Antibody Fv variants against a MerR family regulator

The target is a MerR family transcriptional regulator from Actinomycetes, and the sequence used here may cover only one domain. The site is mostly helical, with an adjoining loop, and mixes leucines and prolines with charged side chains.

Target sequence: MRIGDAAAAAGTTARALRFYEQRGLLPPPARTPTGQRQYGAADVALVRVIRELLALGLTIEDLRTRADRLPLLAQDPPPPCGSGGSGSSGDGFAPVVDRRIAALDEEIARLTRQREELARRASPVAG

Starting Fv: VH: QVQLVQSGAEVKKPGASVKVSCKASGYNFKNFAMHWVRQAPGQGLEWMGYILPIYDWEKYNEKFKGKATMTSDTSASTAYMELSSLRSDDTAVYYCARTEEFSVGFAYWGQGTTVTVSS VL: DIVMTQSPSTLSASVGDRVTITCKASQSINKNLAWYQQKPGKAPKLLISDATSLNSGVPSRFSGSGSGTEFTLTISSLQPDDFATYFCQQEQGLTPTFGQGTKLEIK

Structure prediction before any mutation:
């Protein structure tokens, strides 16, 4: 299918597909004899996985470091997307997810300290 | 039951090239990246890159771009790594390796192929 | 590239000893670390994945700990089969890198 149909099937835009290719998340697509990009079901499935992981808060960089494992998540049925907390093998993105969770926890801690400081300054004298 | 069987030892002169093979069995070859790792005599391990057969798409450690070429033949379930313009410091054992599905680390290794470059 | 530094480079120990090998990363790698055992003339054998998870078939005397930049492989009671070289390896960066190795020798 052409890039526009593939983008629609994956719930995204042709611009996003070109961006993912440029960033090393998608392989260069096959070409027709006239040079037009051709996408198959495997490509659409991969784009859906990329979109799901980005929606979970992973970054483009997080996905690039595990690009070799992305196709495994696009299988039917897909294996579970896990976390490092499971402790089991089979969670290729678990370390990436754990890194992202740790970054979010640090941000939550920072914001919590900021809120506590504001509350301390706003604390009324008993009255 | 996953097995990775590599081609035999090679002795080469400087300037030659060598192509090492890694035949896989016991899993769906096209769905897993095949990684290559080298170990010079008495030295540690060095990741060289991988090929992802489903897309015929390779990624290289920058150190080995232009030196190594990684390919695969899905119909033969075989990955290849070719080293060009061999020098004496290319003397090493070269391993193919595969991860589990999602955990960190290479769970499966070929037996290694010794490439010796000497005049 | 993320540099992995192991210590010690060589460790002498006796059967039955508790031994500890450490691995330091030049930046945080969370738990994206594996440990390997390698004997002369053999391919590396995966011992620990994800910093702490014991690979299938690996004896329970092996354990891994750590997160971030500092990691430890512990052998609780050293056996004759454990004299080998041990490597750590990270997969946080785009280029996986290995520590330089720790050779565990019989005392």
């Amino acid at each position: 299918m052409r890039i526009g149909d593939a983008a629609a099937a994956a719930g995204t835009t042709a611009r996003a597909l070109r961006f993912y290719e440029q960033r090393g998340l998608l392989p260069p697509p096959a070409r027709t004899p006239t040079g037009q990009r051709q996408y198959g079901a495997a490509d659409v499935a991969l784009v859906r996985v990329i979109r799901e992981l980005l929606a979970l808060g992973l970054t483009i960089e997080d996905l690039r470091t595990r690009a070799d494992r992305l196709p495994l998540l696009a299988q039917d049925p897909p294996p579970p997307c896990g976390s490092g907390g499971s402790g089991s093998s089979g969670d290729g993105f678990a370390p990436v997810v754990d890194r992202r969770i740790a970054a979010l926890d640090e941000e939550i801690a920072r914001l919590t300290r900021q809120r506590e400081e504001l509350a301390r300054r706003a604390s009324p004298v008993a009255g | 039951q996953v097995q990775l069987v590599q081609s035999g030892a090679e002795v080469k002169k400087p300037g030659a090239s060598v192509k090492v093979s890694c035949k896989a069995s016991g899993y769906n070859f096209k769905n897993f990246a095949m990684h290559w790792v080298r170990q010079a005599p008495g030295q540690g391990l060095e990741w060289m890159g991988y090929i992802l057969p489903i897309y015929d798409w390779e990624k290289y450690n920058e150190k080995f771009k232009g030196k190594a070429t990684m390919t695969s033949d899905t119909s033969a379930s075989t990955a290849y790594m070719e080293l060009s313009s061999l020098r004496s410091d290319d003397t090493a054992v070269y391993y193919c390796a595969r991860t589990e599905e999602f955990s960190v680390g290479f769970a499966y290794w070929g037996q290694g192929t010794t490439v010796t470059v000497s005049s | 590239d993320i540099v992995m530094t192991q210590s010690p480079s060589t460790l002498s120990a006796s059967v039955g000893d508790r031994v500890t090998i450490t691995c330091k990363a030049s930046q945080s790698i969370n738990k994206n670390l594996a440990w390997y055992q390698q004997k002369p003339g053999k391919a590396p054998k995966l011992l620990i994945s994800d910093a702490t998870s014991l690979n299938s078939g690996v004896p329970s005397r092996f354990s891994g700990s750590g997160s971030g930049t500092e990691f430890t492989l512990t052998i609780s009671s050293l056996q004759p089969d454990d004299f080998a070289t041990y490597f750590c390896q990270q997969e946080q960066g785009l280029t996986p890198t290995f520590g330089q190795g720790t050779k565990l020798e019989i005392k």

All structures and outcomes are computed rather than measured, and each change in binding reflects how a structure prediction model rates that variant's interface. Numbering runs sequentially along each chain and follows no antibody scheme. Binder residues are marked heavy-chain or light-chain, and unmarked residues are the target's. Each mutant is made from, and compared with, the incumbent, meaning the best design so far.

Heavy-chain S103F replaces a CDR-H3 serine whose backbone hydrogen-bonds to the target's Arg69. The mutant ranks worse than the starting design. The model cannot place it reliably, so its contacts are unknown. A phenyl ring may be too bulky for this part of the loop and disturb the backbone bond.

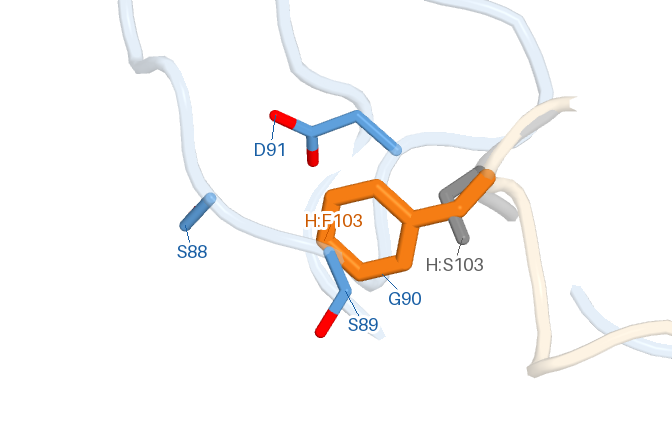
Heavy-chain S103F is laid onto the incumbent's pose, with the old side chain in gray, the new one in orange, and target Ser88, Ser89, Gly90 and Asp91 in blue. These views use one predicted model apiece and draw its polar contacts as dashes; the text goes by what most predictions agree on, which may be fewer bonds.

Heavy-chain Y55N + light-chain N32R changes a CDR-H2 tyrosine that rests on Pro27, Leu46 and Pro71, and a CDR-L1 asparagine that hydrogen-bonds to Arg66 and lies against Pro95. By the model, this mutant is less likely to bind. No dependable pose emerges. Either losing a ring from a nonpolar patch or bringing a positive charge close to Arg66 could be responsible.

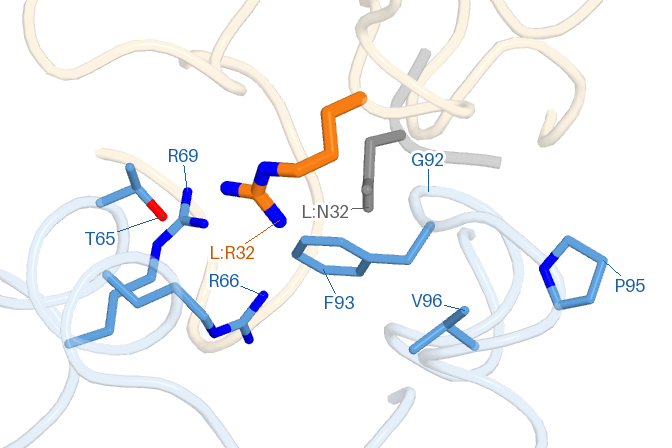
Light-chain N32R is shown with target Thr65, Arg66, Arg69 and Pro95.

Heavy-chain F102E + light-chain N30S alters the CDR-H3 phenylalanine that contacts Leu72, Leu73 and Gly92, along with a CDR-L1 asparagine that meets Arg99. The pair ranks worse, and its placement on the target is uncertain. A carboxylate is probably a poor partner for leucines, although the light-chain swap may also contribute.

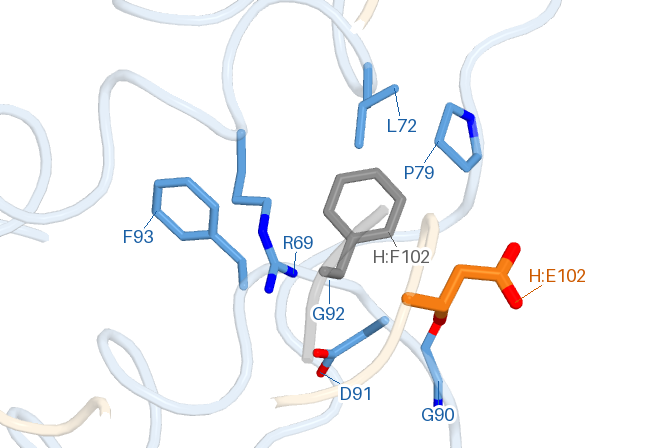
Heavy-chain F102E is shown with target Arg69, Leu72, Asp91 and Gly92.

Heavy-chain Y55W + light-chain N32Y enlarges both the tyrosine over Pro27, Leu46 and Pro71 and the asparagine bonded to Arg66. The model rates the result as less likely to bind and settles on no clear pose. Crowding at either position is plausible, but the effects of the two swaps cannot be separated.

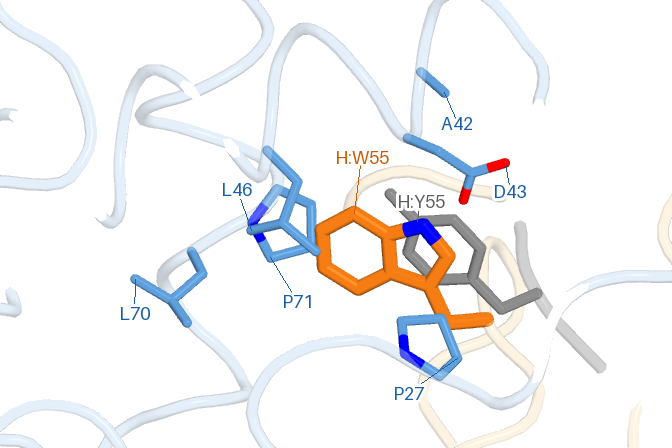
Heavy-chain Y55W appears beside target Pro27, Ala42, Leu46 and Pro71.

Heavy-chain F102S puts a small polar residue in place of the ring that meets Leu72, Leu73 and Gly92. It ranks worse. There is no trustworthy structure to inspect, but this lone swap suggests that the ring's nonpolar bulk matters, since removing it is costly even when no charge is added.

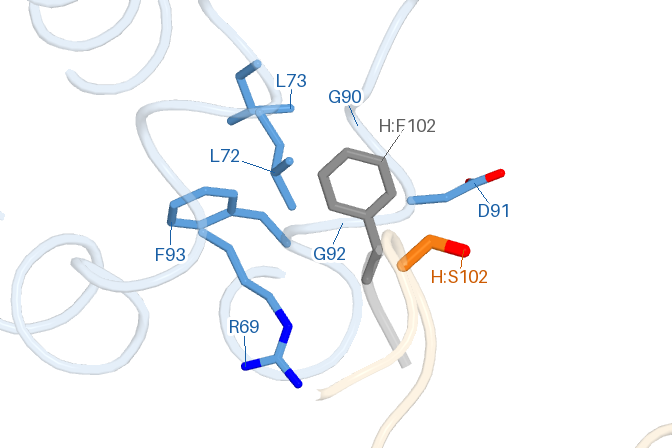
Heavy-chain F102S is shown with target Leu72, Leu73, Gly92 and Phe93.

Heavy-chain Y55R exchanges the tyrosine on Pro27, Leu46 and Pro71 for a long, charged side chain. Binding becomes less likely by the model, so the starting design remains the incumbent. The mutant has no reliable pose. Aromatic rings stack well against prolines, and a flexible arginine probably cannot cover this patch in the same way.

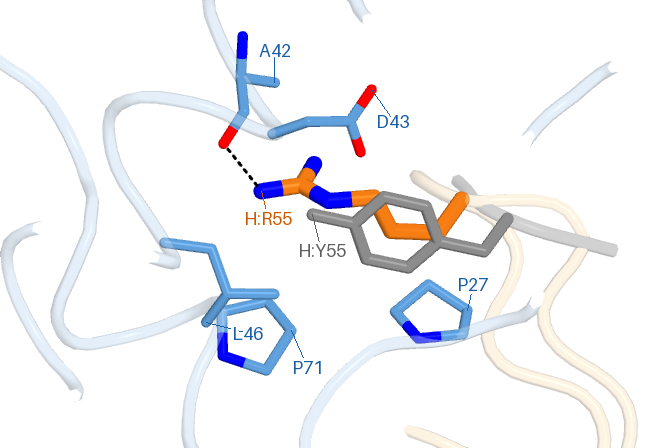
Heavy-chain Y55R appears with target Pro27, Asp43, Leu46 and Pro71.

Heavy-chain L52V + light-chain L94S shortens two leucines, one in CDR-H2 against Asp68 and Pro71, the other in CDR-L3 against Arg64 and Thr65. This mutant ranks better, and both swaps carry forward. The valine keeps the Pro71 contact, the serine only grazes Arg64, and the Fv shifts on the target. Light-chain Gln92 gains a hydrogen bond to Glu61 and another, through its backbone, to Arg64, while heavy-chain Phe102 comes against Arg66. In exchange, heavy-chain Lys59 loses its hydrogen bond to the Gly24 backbone, and light-chain Glu91 loses its salt bridge with Arg66. Smaller side chains may let the Fv settle into a better fit, though neither swap can be credited alone.

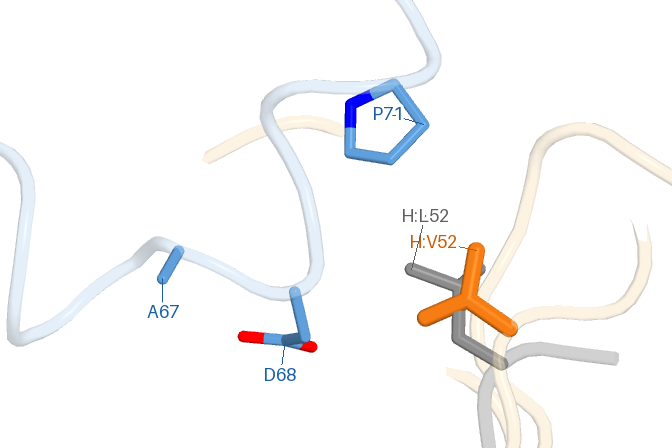
Heavy-chain L52V is shown with target Ala67, Asp68 and Pro71.

Heavy-chain F102G removes the side chain from a residue that now lies against Arg66 and Val96 and makes a backbone hydrogen bond to Arg66. The mutant ranks far worse than the incumbent and cannot be placed with confidence. Glycine probably leaves a gap and loosens CDR-H3, in line with the cost of serine here.

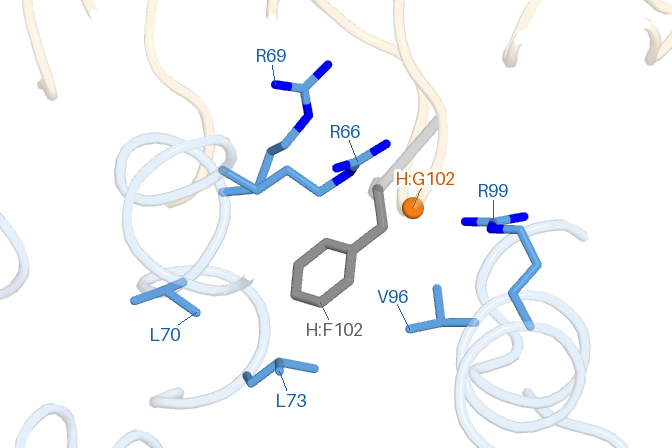
Heavy-chain F102G is laid onto the incumbent's pose near target Arg66, Leu70, Leu73 and Val96.

Heavy-chain V52N replaces the valine on Pro71 with an amide of similar size. The model finds it far less likely to bind and offers no firm pose. The likely problem is polarity, because an amide pressed against a proline ring gives up water without gaining a hydrogen bond from the ring.

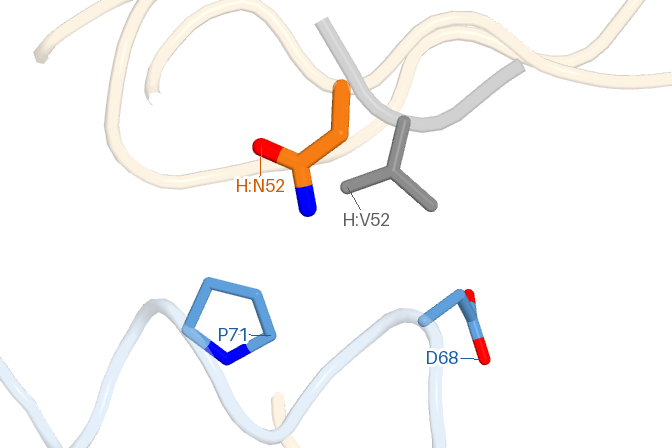
Heavy-chain V52N appears beside target Asp68 and Pro71.

Heavy-chain N31Y changes a CDR-H1 asparagine that only brushes Pro71, Leu72 and Gln75. It ranks far better and becomes the incumbent. The tyrosine lies against Gln75, so the larger side chain seems to close a gap at the edge of the site. That contact alone may not account for so large a gain.

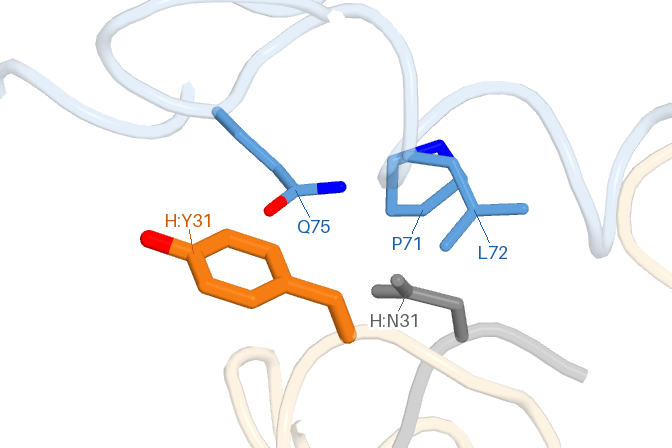
Heavy-chain N31Y is shown with target Pro71, Leu72 and Gln75.

Heavy-chain W57M replaces the CDR-H2 tryptophan that covers the target loop at Leu25, Leu26 and Pro27 and also reaches Ala67. By the model, the mutant is far less likely to bind. Methionine retains only Pro27. Heavy-chain Glu101 gains a backbone hydrogen bond to Arg69, but light-chain Asp50 loses a salt bridge with Arg66, and light-chain Gln92 loses its bonds to Glu61 and Arg64. Nonpolar character is apparently not enough, and the broad, rigid indole may help to position the whole Fv.

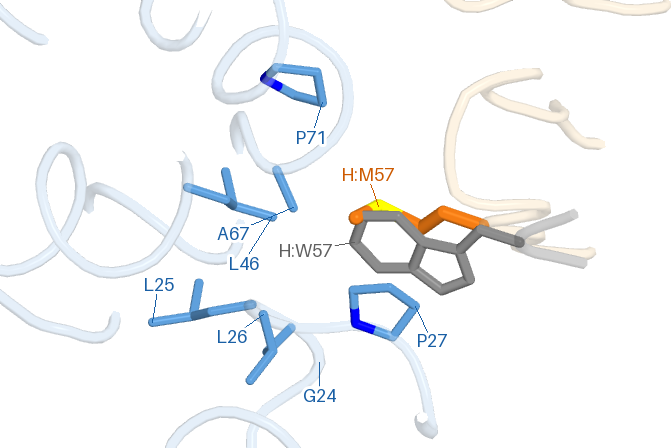
Heavy-chain W57M appears with target Leu25, Leu26, Pro27 and Ala67.

Heavy-chain Y31R + heavy-chain W57L swaps out the tyrosine on Gln75 and the tryptophan on Leu25, Leu26, Pro27 and Ala67. The combination ranks worse. The Fv adopts a different pose, in which the arginine skims Pro71, Leu72, Ala74 and Gln75, and the leucine hardly reaches Arg64 and Ala67. Neither seems to replace the flat surface of a ring, but their shares of the loss are unknown.

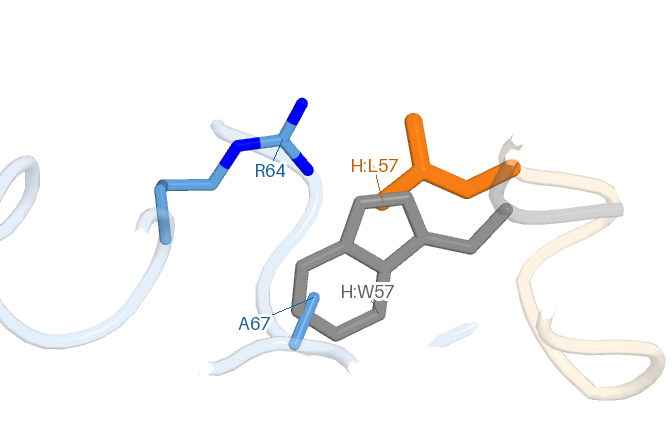
Heavy-chain W57L is shown near target Arg64 and Ala67, with the incumbent laid onto the mutant's pose.

Heavy-chain W57Y substitutes another aromatic for the tryptophan that spans Leu25, Leu26, Pro27 and Ala67. The mutant ranks worse than the incumbent. Tyrosine contacts Pro27 and Pro28 but gives up both leucines and Ala67. Taken with the methionine and leucine mutants, this suggests that the full width of the indole is needed to bridge loop and helix.

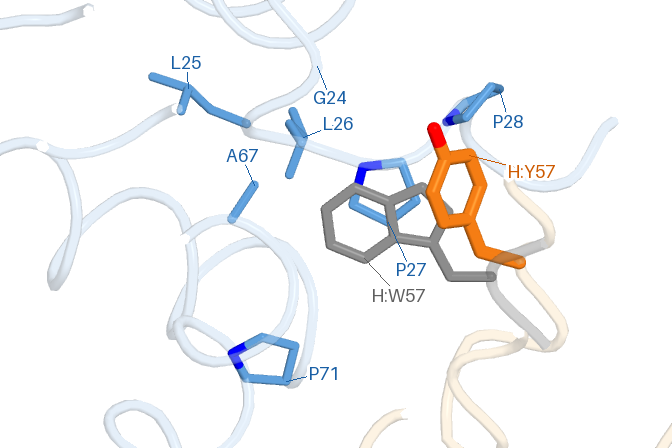
Heavy-chain W57Y appears with target Leu25, Leu26, Pro27, Pro28 and Ala67.

Heavy-chain N28Y alters a CDR-H1 asparagine in glancing contact with Gln75. The model judges this mutant less likely to bind. The tyrosine finds no lasting partner on the target, although heavy-chain Glu101 gains a backbone hydrogen bond to Arg69. These contacts do not clearly explain the drop.

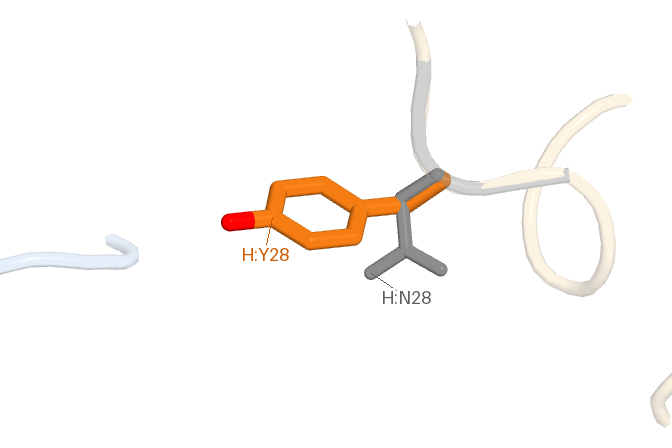
Heavy-chain N28Y is shown with the incumbent laid onto the mutant's pose and no target residue close enough to draw.

Light-chain S56R changes a CDR-L2 serine that makes no consistent contact with the target. The ranking is about the same, and the swap is not kept. Arginine does not engage the target either, which probably explains why its size and charge make little difference.

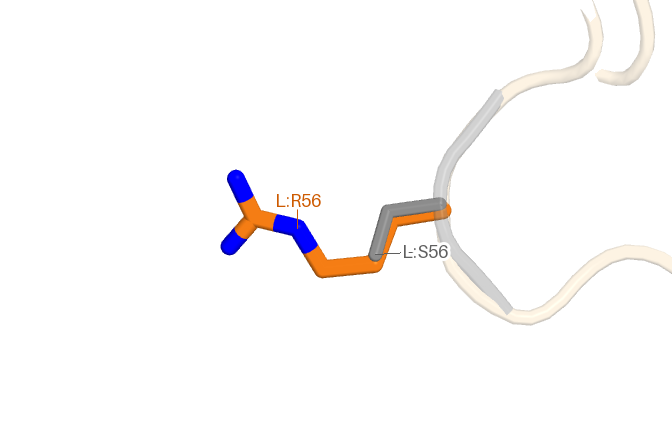
Light-chain S56R is shown with the incumbent overlaid on the mutant's pose and no target residue within drawing range.

Heavy-chain F102W enlarges the CDR-H3 ring, which in the incumbent contacts Arg69, Leu72, Leu73, Asp91, Gly92 and Phe93 while its backbone hydrogen-bonds to Arg66. The mutant ranks better and takes over as the incumbent. Tryptophan keeps the backbone bond and sits among Leu58, Arg66, Arg69, Leu70, Leu73 and Val96. Heavy-chain Tyr31 also gains contact with Leu72, and heavy-chain Trp57 with Pro71. The indole probably fills a pocket of aliphatic side chains and arginine stems more fully, which fits the poorer ranks of the mutants with glutamate, serine or glycine here.

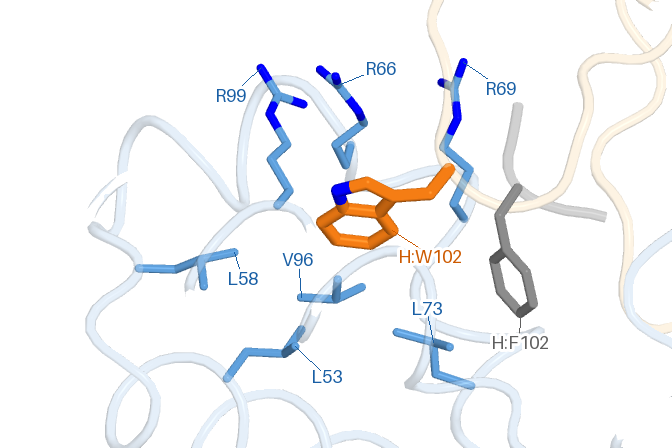
Heavy-chain F102W appears among target Leu58, Arg66, Arg69, Leu73 and Val96.

The best design overall carries heavy-chain N31Y + L52V + F102W together with light-chain L94S. It ranks far better than the start, and its predicted interface is moderately confident.

Final Fv: VH: QVQLVQSGAEVKKPGASVKVSCKASGYNFKYFAMHWVRQAPGQGLEWMGYIVPIYDWEKYNEKFKGKATMTSDTSASTAYMELSSLRSDDTAVYYCARTEEWSVGFAYWGQGTTVTVSS VL: DIVMTQSPSTLSASVGDRVTITCKASQSINKNLAWYQQKPGKAPKLLISDATSLNSGVPSRFSGSGSGTEFTLTISSLQPDDFATYFCQQEQGSTPTFGQGTKLEIK

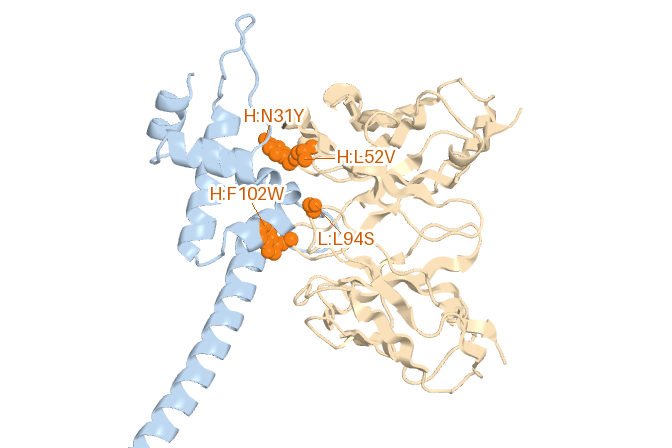
The whole final complex is shown with the target in pale blue, the binder in pale orange, and side chains that differ from the start as orange spheres.

Against this target, the predictions favor heavy-chain aromatics on the site's leucine- and proline-rich patches. These are tryptophan at 102 for the pocket around Leu70 and Leu73, tryptophan at 57 across the loop from Leu25 to Pro27, tyrosine at 55 on Pro27, Leu46 and Pro71, and tyrosine at 31 against Leu72 and Gln75. They also favor a compact nonpolar residue at heavy-chain 52, although valine's advantage over leucine is seen only alongside serine at light-chain 94.

The charged center of the site has polar partners in the modelled complex. Heavy-chain His35 meets Asp68, light-chain Asn32 and Asp50 meet Arg66, light-chain Glu91 and the heavy-chain Ser103 backbone meet Arg69, and light-chain Gln92 meets Glu61 and Arg64. Most of these are never swapped, so their importance is inferred from the structure.

The predictions argue against shrinking the rings at heavy-chain 57 and 102, and against asparagine at heavy-chain 52, arginine at heavy-chain 55, or a bulky ring at heavy-chain 28 or 103. Added bulk appears to help only where the target offers it a surface to lie against.